# Side-chain replacements in a minibinder against nitrogen regulatory protein P-II

The surface covered by this binder on the bacterial nitrogen regulatory protein P-II was made mostly of strands and loops. In one region, the strands presented aromatic and aliphatic side chains with charged residues nearby. In another, a glycine-rich loop offered backbone groups for hydrogen bonding near the start of a helix.

Target sequence: MKLIVAIIQPHKLEEVKSELTKNEIYRLTVSDVQGYGQQKGKTEVFRGHEYQVNLLRKVRLEIAVNDEFVKPTVDAILKAAKTGDGKIGDGKIFITPLEDVIRIRTGERGSSAI

The starting binder, 69 residues in three helices: GLAEKFEPELEVAADYVEANVDNYKSQEELAHDAAHAAYDRYPGLTEGEVDWIQAFMIPFIARYRKERQ

The two are predicted to dock like this:
Amino acid sequence: MKLIVAIIQPHKLEEVKSELTKNEIYRLTVSDVQGYGQQKGKTEVFRGHEYQVNLLRKVRLEIAVNDEFVKPTVDAILKAAKTGDGKIGDGKIFITPLEDVIRIRTGERGSSAI
Amino acid sequence: GLAEKFEPELEVAADYVEANVDNYKSQEELAHDAAHAAYDRYPGLTEGEVDWIQAFMIPFIARYRKERQ
Repeated sequence: MKLIVAIIQPHKLEEVKSELTKNEIYRLTVSDVQGYGQQKGKTEVFRGHEYQVNLLRKVRLEIAVNDEFVKPTVDAILKAAKTGDGKIGDGKIFITPLEDVIRIRTGERGSSAI
Repeated sequence: GLAEKFEPELEVAADYVEANVDNYKSQEELAHDAAHAAYDRYPGLTEGEVDWIQAFMIPFIARYRKERQ
């Protein structure tokens, strides 16, 4: 069992969801997130105008899968989240082992609780 | 501030926005592509600096679209 976490561009979310569905990955959690960055004075001046600059929004996907689904999940994300042949800022995929998964409703544990 | 530090890069991104605003529905996609136009010209930018330029373009695009109304 693995937890797959992907950080992607917001405008790529629908393509990623579609590609995951094609690979029979239907369960994911989506969060709007912002990267750690400059928190000082968010107001900037450019060409004589003031702009409030917030941290860049990203989308965080969480996908818990059994081991046989790791490769198709990662491949689907790579295909859909990439800009052209790959650009700086397209994102990252983190793959971590899951010690256990527990379904809150039933107390079921392990692979069947995904 | 950071706008003064990255003024040349912001000028490239702003020029991209002004040339392309009618070709995009999504301000997020336009901001992304504008920041990458700056990166193409200034490839020494780090990922964090490109992200900041992209974030700056969001309110810039909003203002530019309002001014054209």

Binder helix 1 lay against target E44, F46 and R47, while helix 2 met target Q9, H11 and the loop around I88. Helix 3 spanned both regions, placing binder F56 among target E44, F46, Y51 and V53.

All structures here, and all gains, losses and neutral effects, are computational estimates rather than measurements. Each round made one or more replacements in the best design so far, called the baseline.

## Round 1: L to N at position 2, Y to H at position 39

The complex with the binder bearing L to N at position 2 and Y to H at position 39 was predicted to be tighter than the starting one. Binder N2 kept the backbone hydrogen bond to target E44 but lost leucine's contact with target Q38. Binder H39 rested against target I88, as tyrosine had. These contacts did not explain the gain. Both replacements entered the baseline.

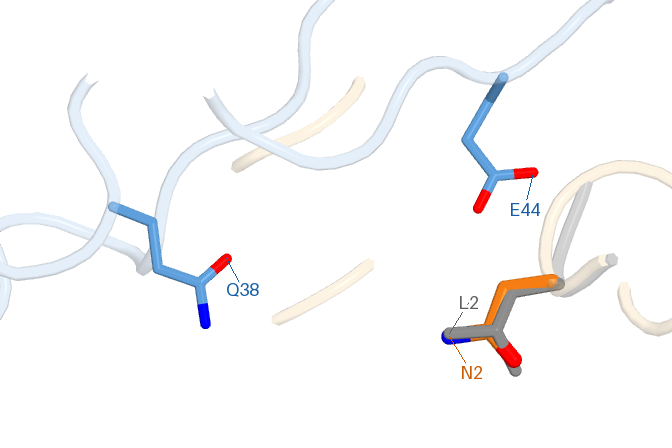
L to N at position 2 near target Q38 and E44, with the old side chain gray, the new one orange and target residues blue. In every panel, a dashed line is a polar contact in that particular model; the description keeps to bonds found in a majority of the models.

## Round 2: N to L at position 2

Evaluated next was N to L at position 2, and this binder was predicted to bind about as strongly as the baseline. Either residue bonded to target E44 through the backbone, which needs no particular side chain. The reversal suggested that binder H39 had supplied the earlier gain. The baseline kept N2.

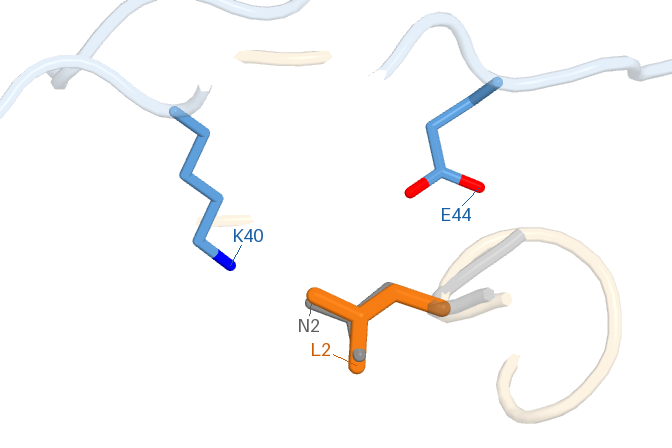
N to L at position 2, with target K40 and E44.

## Round 3: H to N at position 36

As for H to N at position 36, the binder ended up with better predicted binding. Like histidine, asparagine on helix 2 touched target K87 and hydrogen-bonded to the backbone of target I88. One turn away, binder H32 gained its own bond to that backbone, although it left target T83, and binder E47 left target G89. The smaller amide may have let the helix fit the loop better. Binder N36 was carried forward.

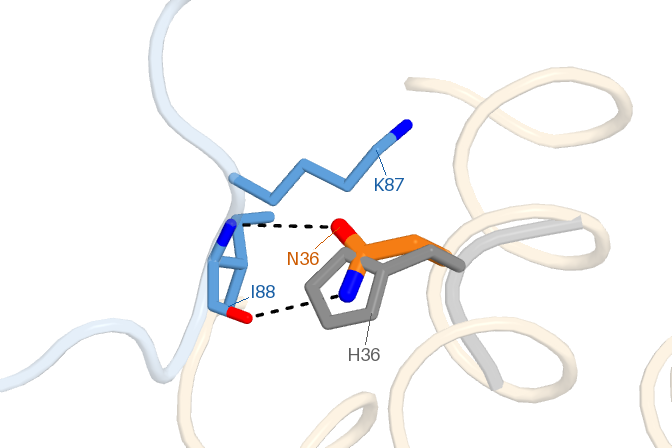
H to N at position 36, beside target K87 and I88.

## Round 4: N to R at position 2, H to T at position 32

In the presence of N to R at position 2 and H to T at position 32, modelled binding appeared diminished. Binder R2 preserved the backbone bond to target E44. Binder T32 hydrogen-bonded to target Q9 but gave up histidine's packing against target Q9, H11 and G89 and its bond to the I88 backbone. Threonine was plausibly too short, though its effect was not isolated. Neither replacement was kept.

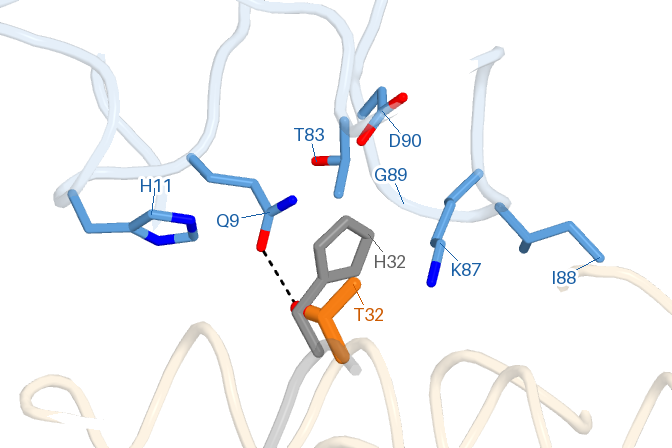
H to T at position 32, with target Q9, H11, I88 and G89.

## Round 5: E to P at position 18

A quick look at E to P at position 18 suggested no real change in predicted binding. The salt bridge from this helix 1 position to target R47 disappeared, perhaps tolerably because binder E11 and D15 still paired with that arginine. Elsewhere, binder H32 touched target T83 and took over from binder Q54 in bonding to target Q9. The baseline stood.

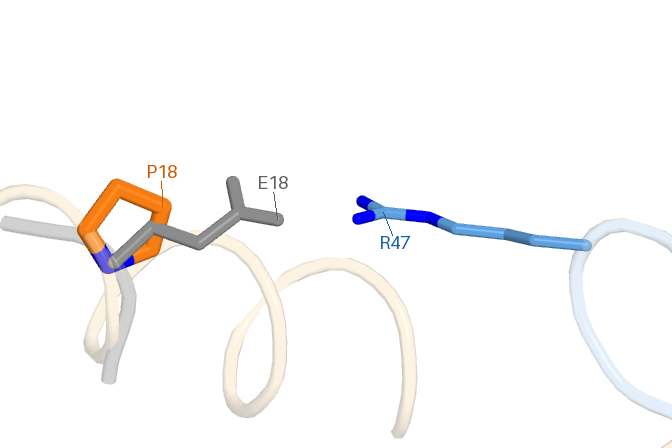
E to P at position 18, near target R47.

## Round 6: A to N at position 14, H to Q at position 32

With A to N at position 14 and H to Q at position 32, the variant's computed grip was about as tight as before. Binder N14 only grazed target F46, where alanine had packed, and binder D15 lost its bridge to target R47. Binder Q32 hydrogen-bonded to target Q9, T83, D90 and the I88 backbone. These polar contacts may have offset the losses elsewhere, and the pair was not adopted.

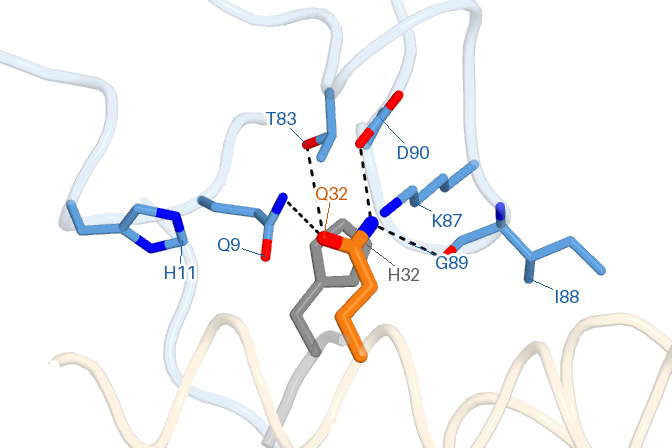
H to Q at position 32, among target Q9, T83, I88 and D90.

## Round 7: E to F at position 7

The modelled complex bearing E to F at position 7 was likely no different in strength from the baseline. Glutamate on helix 1 had scarcely reached target F46, whereas phenylalanine lay against it. Binder L10, A14, F56 and F60 already contacted that ring, so further cover may have had little to add. The baseline retained E7.

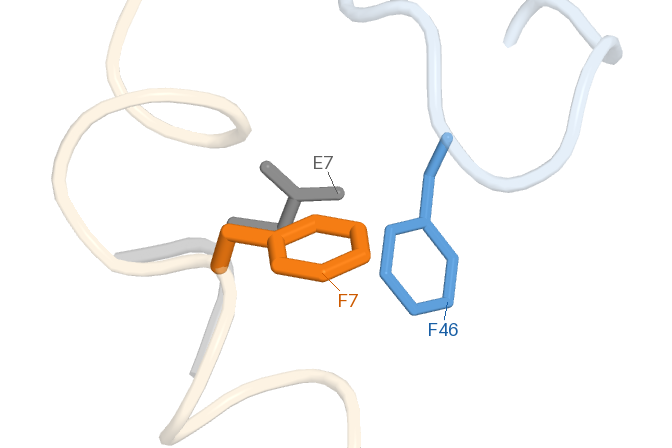
E to F at position 7, beside target F46.

## Round 8: E to F at position 4, L to E at position 10

Evaluated together, E to F at position 4 and L to E at position 10 gave a binder predicted to bind more weakly. Position 4 made no lasting target contact with either residue. Binder E10 still met target F46, but a carboxylate is a poor substitute for leucine against a nonpolar ring. Binder N2 and A3 also lost their backbone bonds to target E44. Either effect could have contributed, and the pair was dropped.

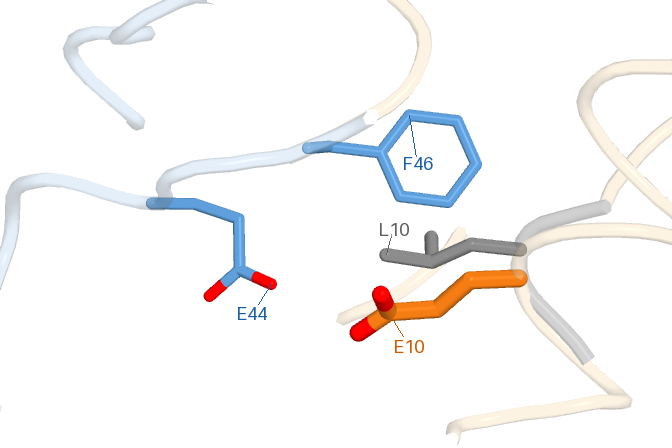
L to E at position 10, with target E44 and F46.

## Round 9: A to R at position 3, E to W at position 7

As for A to R at position 3 with E to W at position 7, predicted binding ended up worse. Binder A3 had nestled against target E44 and made a backbone bond to it; arginine only brushed target E44 and V45. The neighboring bond from binder N2 went too. Binder W7 gained packing against target F46, apparently too little to compensate for loosening the start of helix 1. The baseline was unchanged.

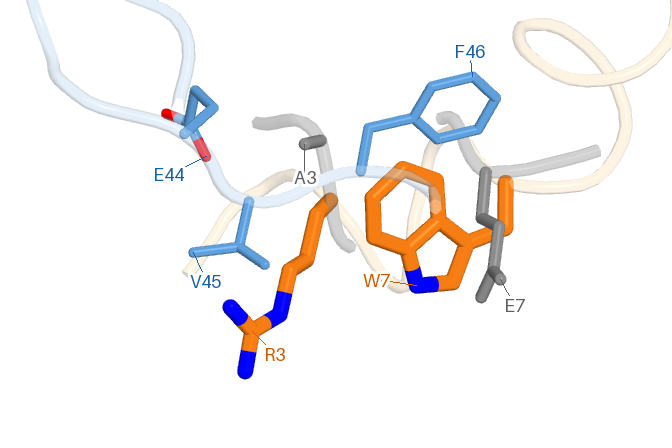
A to R at position 3 and E to W at position 7, with target E44, V45 and F46.

## Round 10: L to I at position 10, A to V at position 55

With L to I at position 10 and A to V at position 55 present, computed binding appeared reduced. Binder I10 stayed against target F46, but V55 on helix 3 met target V53 instead of L56. Binder D51 also left target L56, and binder Q54 lost its bond to target Q9. The bulkier valine may have shifted the helix, at a cost that a new bridge from binder E28 to target R57 did not repay. Neither replacement was tested alone or retained.

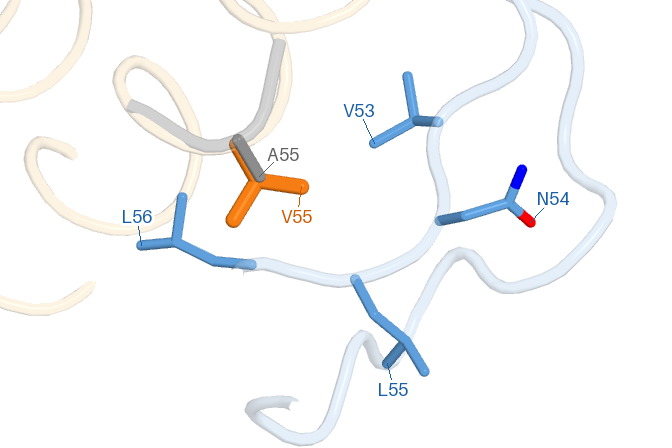
A to V at position 55, alongside target V53 through L56.

## Round 11: F to N at position 56

A quick pass on F to N at position 56 indicated a large loss in predicted binding. Phenylalanine on helix 3 had fitted among target E44, F46, Y51 and V53, while asparagine made only glancing contact with E44 and V53. Binder Q54 also lost its bond to target Q9. The small polar amide probably left a largely hydrophobic site unfilled. The baseline kept F56.

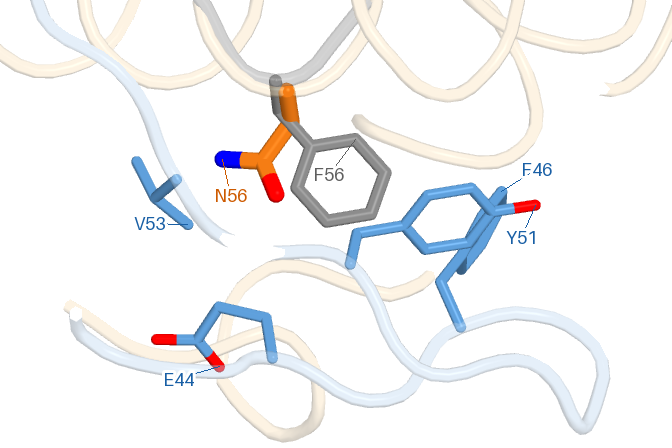
F to N at position 56, among target E44, F46, Y51 and V53.

## Round 12: E to D at position 18, E to H at position 29

The variant with E to D at position 18 and E to H at position 29 had a predicted grip much like the baseline's. The shorter aspartate no longer bridged to target R47, again suggesting that this pairing was dispensable. On helix 2, histidine leaned on target H11 just as glutamate had. Neither replacement went forward.

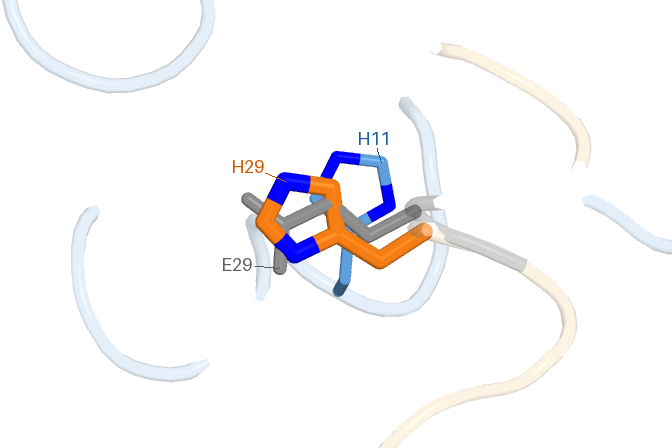
E to H at position 29, next to target H11.

## Round 13: N to Y at position 36, F to W at position 56

The complex bearing N to Y at position 36 and F to W at position 56 was predicted to be far looser. Binder Y36 lay against target K87 and I88 without asparagine's bond to the backbone. Binder W56 kept phenylalanine's partners, but nearby binder W52 lost target E44 and V53, suggesting crowding by the larger ring. The cost could not be divided between the replacements, and both were discarded.

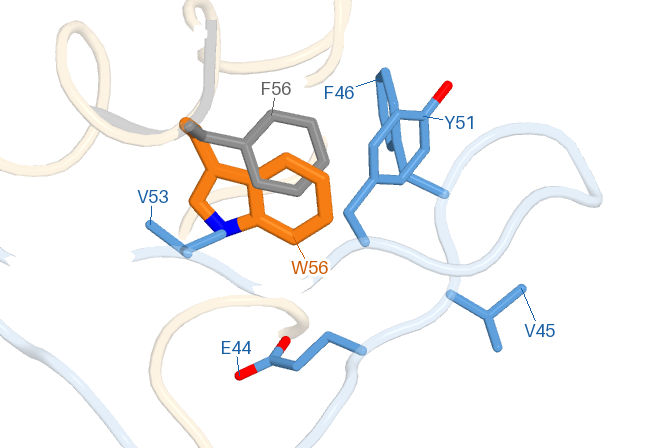
F to W at position 56, with target E44, F46, Y51 and V53.

## Round 14: Q to N at position 27, H to Y at position 32

Evaluated with Q to N at position 27 and H to Y at position 32, the binder was expected to bind more strongly than the baseline. Position 27 had no persistent target contact before or after. Binder Y32 kept histidine's packing partners, added target T83, and hydrogen-bonded to the target's G89 and D90 backbone and D90 side chain. Its longer reach and hydroxyl made it the likelier contributor, though it was not isolated.

Salt bridges also formed from binder E28 to target R57 and from binder E47 to target K92, while binder N36 lost its bond to target I88. Both replacements joined the baseline.

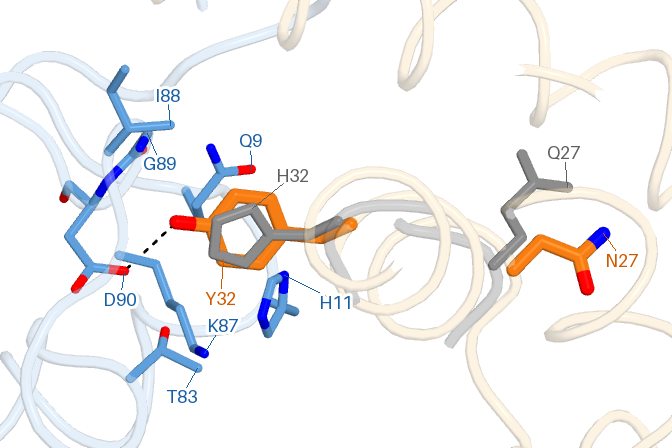
H to Y at position 32 and Q to N at position 27, with target Q9, H11, T83, G89 and D90.

## Round 15: E to G at position 11, F to I at position 56

As for E to G at position 11 and F to I at position 56, predicted binding ended up far worse. Glycine gave up glutamate's packing against target F46 and its bridge to target R47. Isoleucine still reached target E44, Y51 and V53, but not F46. Both replacements thus withdrew from the same ring, a plausible source of the loss, and neither was kept.

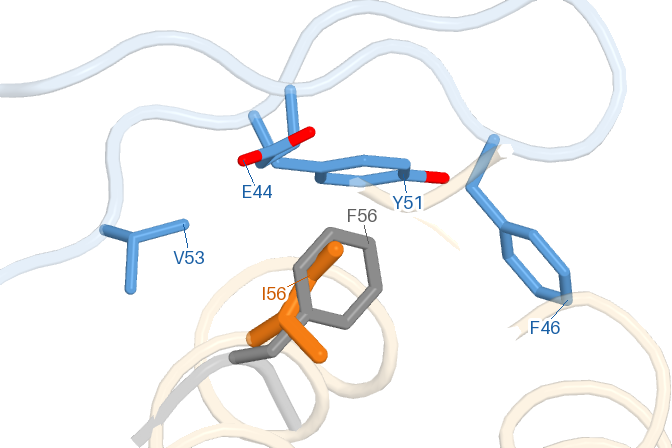
F to I at position 56, among target E44, F46, Y51 and V53.

## Round 16: E to D at position 18, Q to M at position 54

In the presence of E to D at position 18 and Q to M at position 54, modelled binding appeared greatly diminished. Aspartate again lost target R47, a change tolerated earlier, which pointed toward methionine. Binder M54 still touched target L56 but lacked the amide that had bonded to target Q9. That bond had vanished harmlessly in round 5, though binder H32 had then supplied a substitute. A lost bridge from binder D51 to target K58 may also have mattered. The baseline stood.

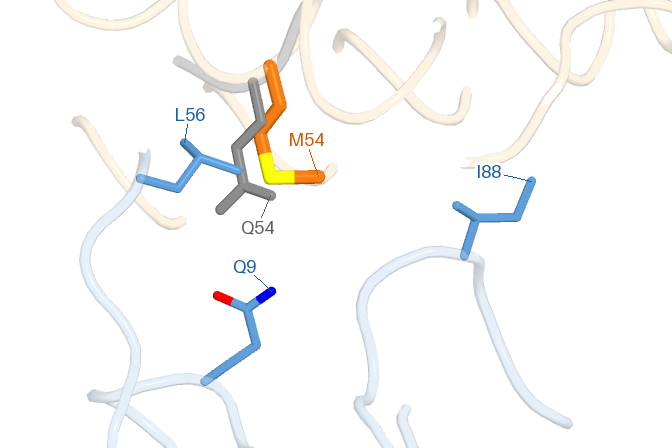
Q to M at position 54, with target Q9, L56 and I88.

## Round 17: Y to S at position 32, N to Q at position 36

A quick check of Y to S at position 32 with N to Q at position 36 showed a steep fall in predicted binding. Serine hardly reached target Q9 and H11 and made none of tyrosine's loop contacts, suggesting that a hydroxyl was of little use on so short a side chain. Binder Q36 regained the bond to the target I88 backbone, but binder D40 lost its bridge to target K87. The pair was set aside.

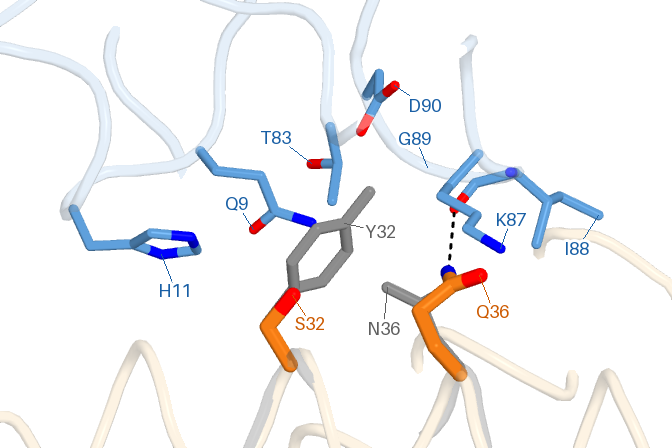
Y to S at position 32 and N to Q at position 36, with target Q9, H11, K87 and I88.

## The resulting design

The best design came from round 14 and was predicted to bind far better than the start. It carried L to N at position 2, Q to N at position 27, H to Y at position 32, H to N at position 36 and Y to H at position 39.

Final sequence: GNAEKFEPELEVAADYVEANVDNYKSNEELAYDAANAAHDRYPGLTEGEVDWIQAFMIPFIARYRKERQ

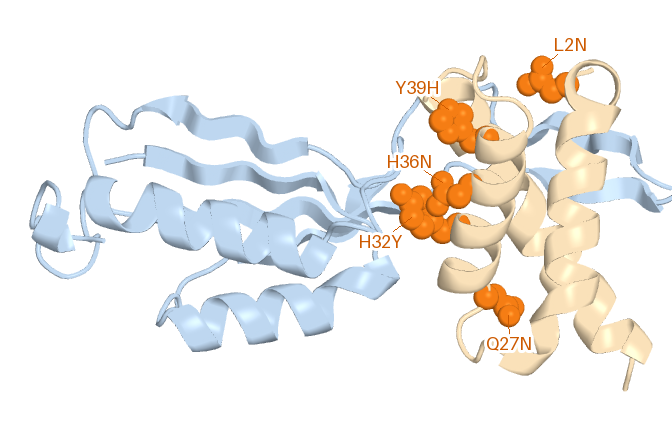
The final complex, with the target pale blue, the binder pale orange and side chains that differ from the start as orange spheres.

## What this target wants from a binder

On the strand surface, the predictions favored phenylalanine at binder position 56, seated among target F46, Y51 and V53. Asparagine there was very costly, as were pairs containing isoleucine or tryptophan. The favored binder supported this ring with L10, E11, W52 and F60, and kept small alanines at positions 3 and 55.

Around the loop, the predictions favored a long side chain able to pack and hydrogen-bond at binder position 32, with tyrosine in the best design. They also favored a compact asparagine at 36, probably histidine at 39, and glutamine at 54 facing target Q9.

Variants with short residues at binder position 32, a charge at 10, or added bulk at 3 or 55 were disfavored, although that evidence came from paired replacements. Extra aromatic contact at binder position 7 and the salt bridge from position 18 made little difference to predicted binding.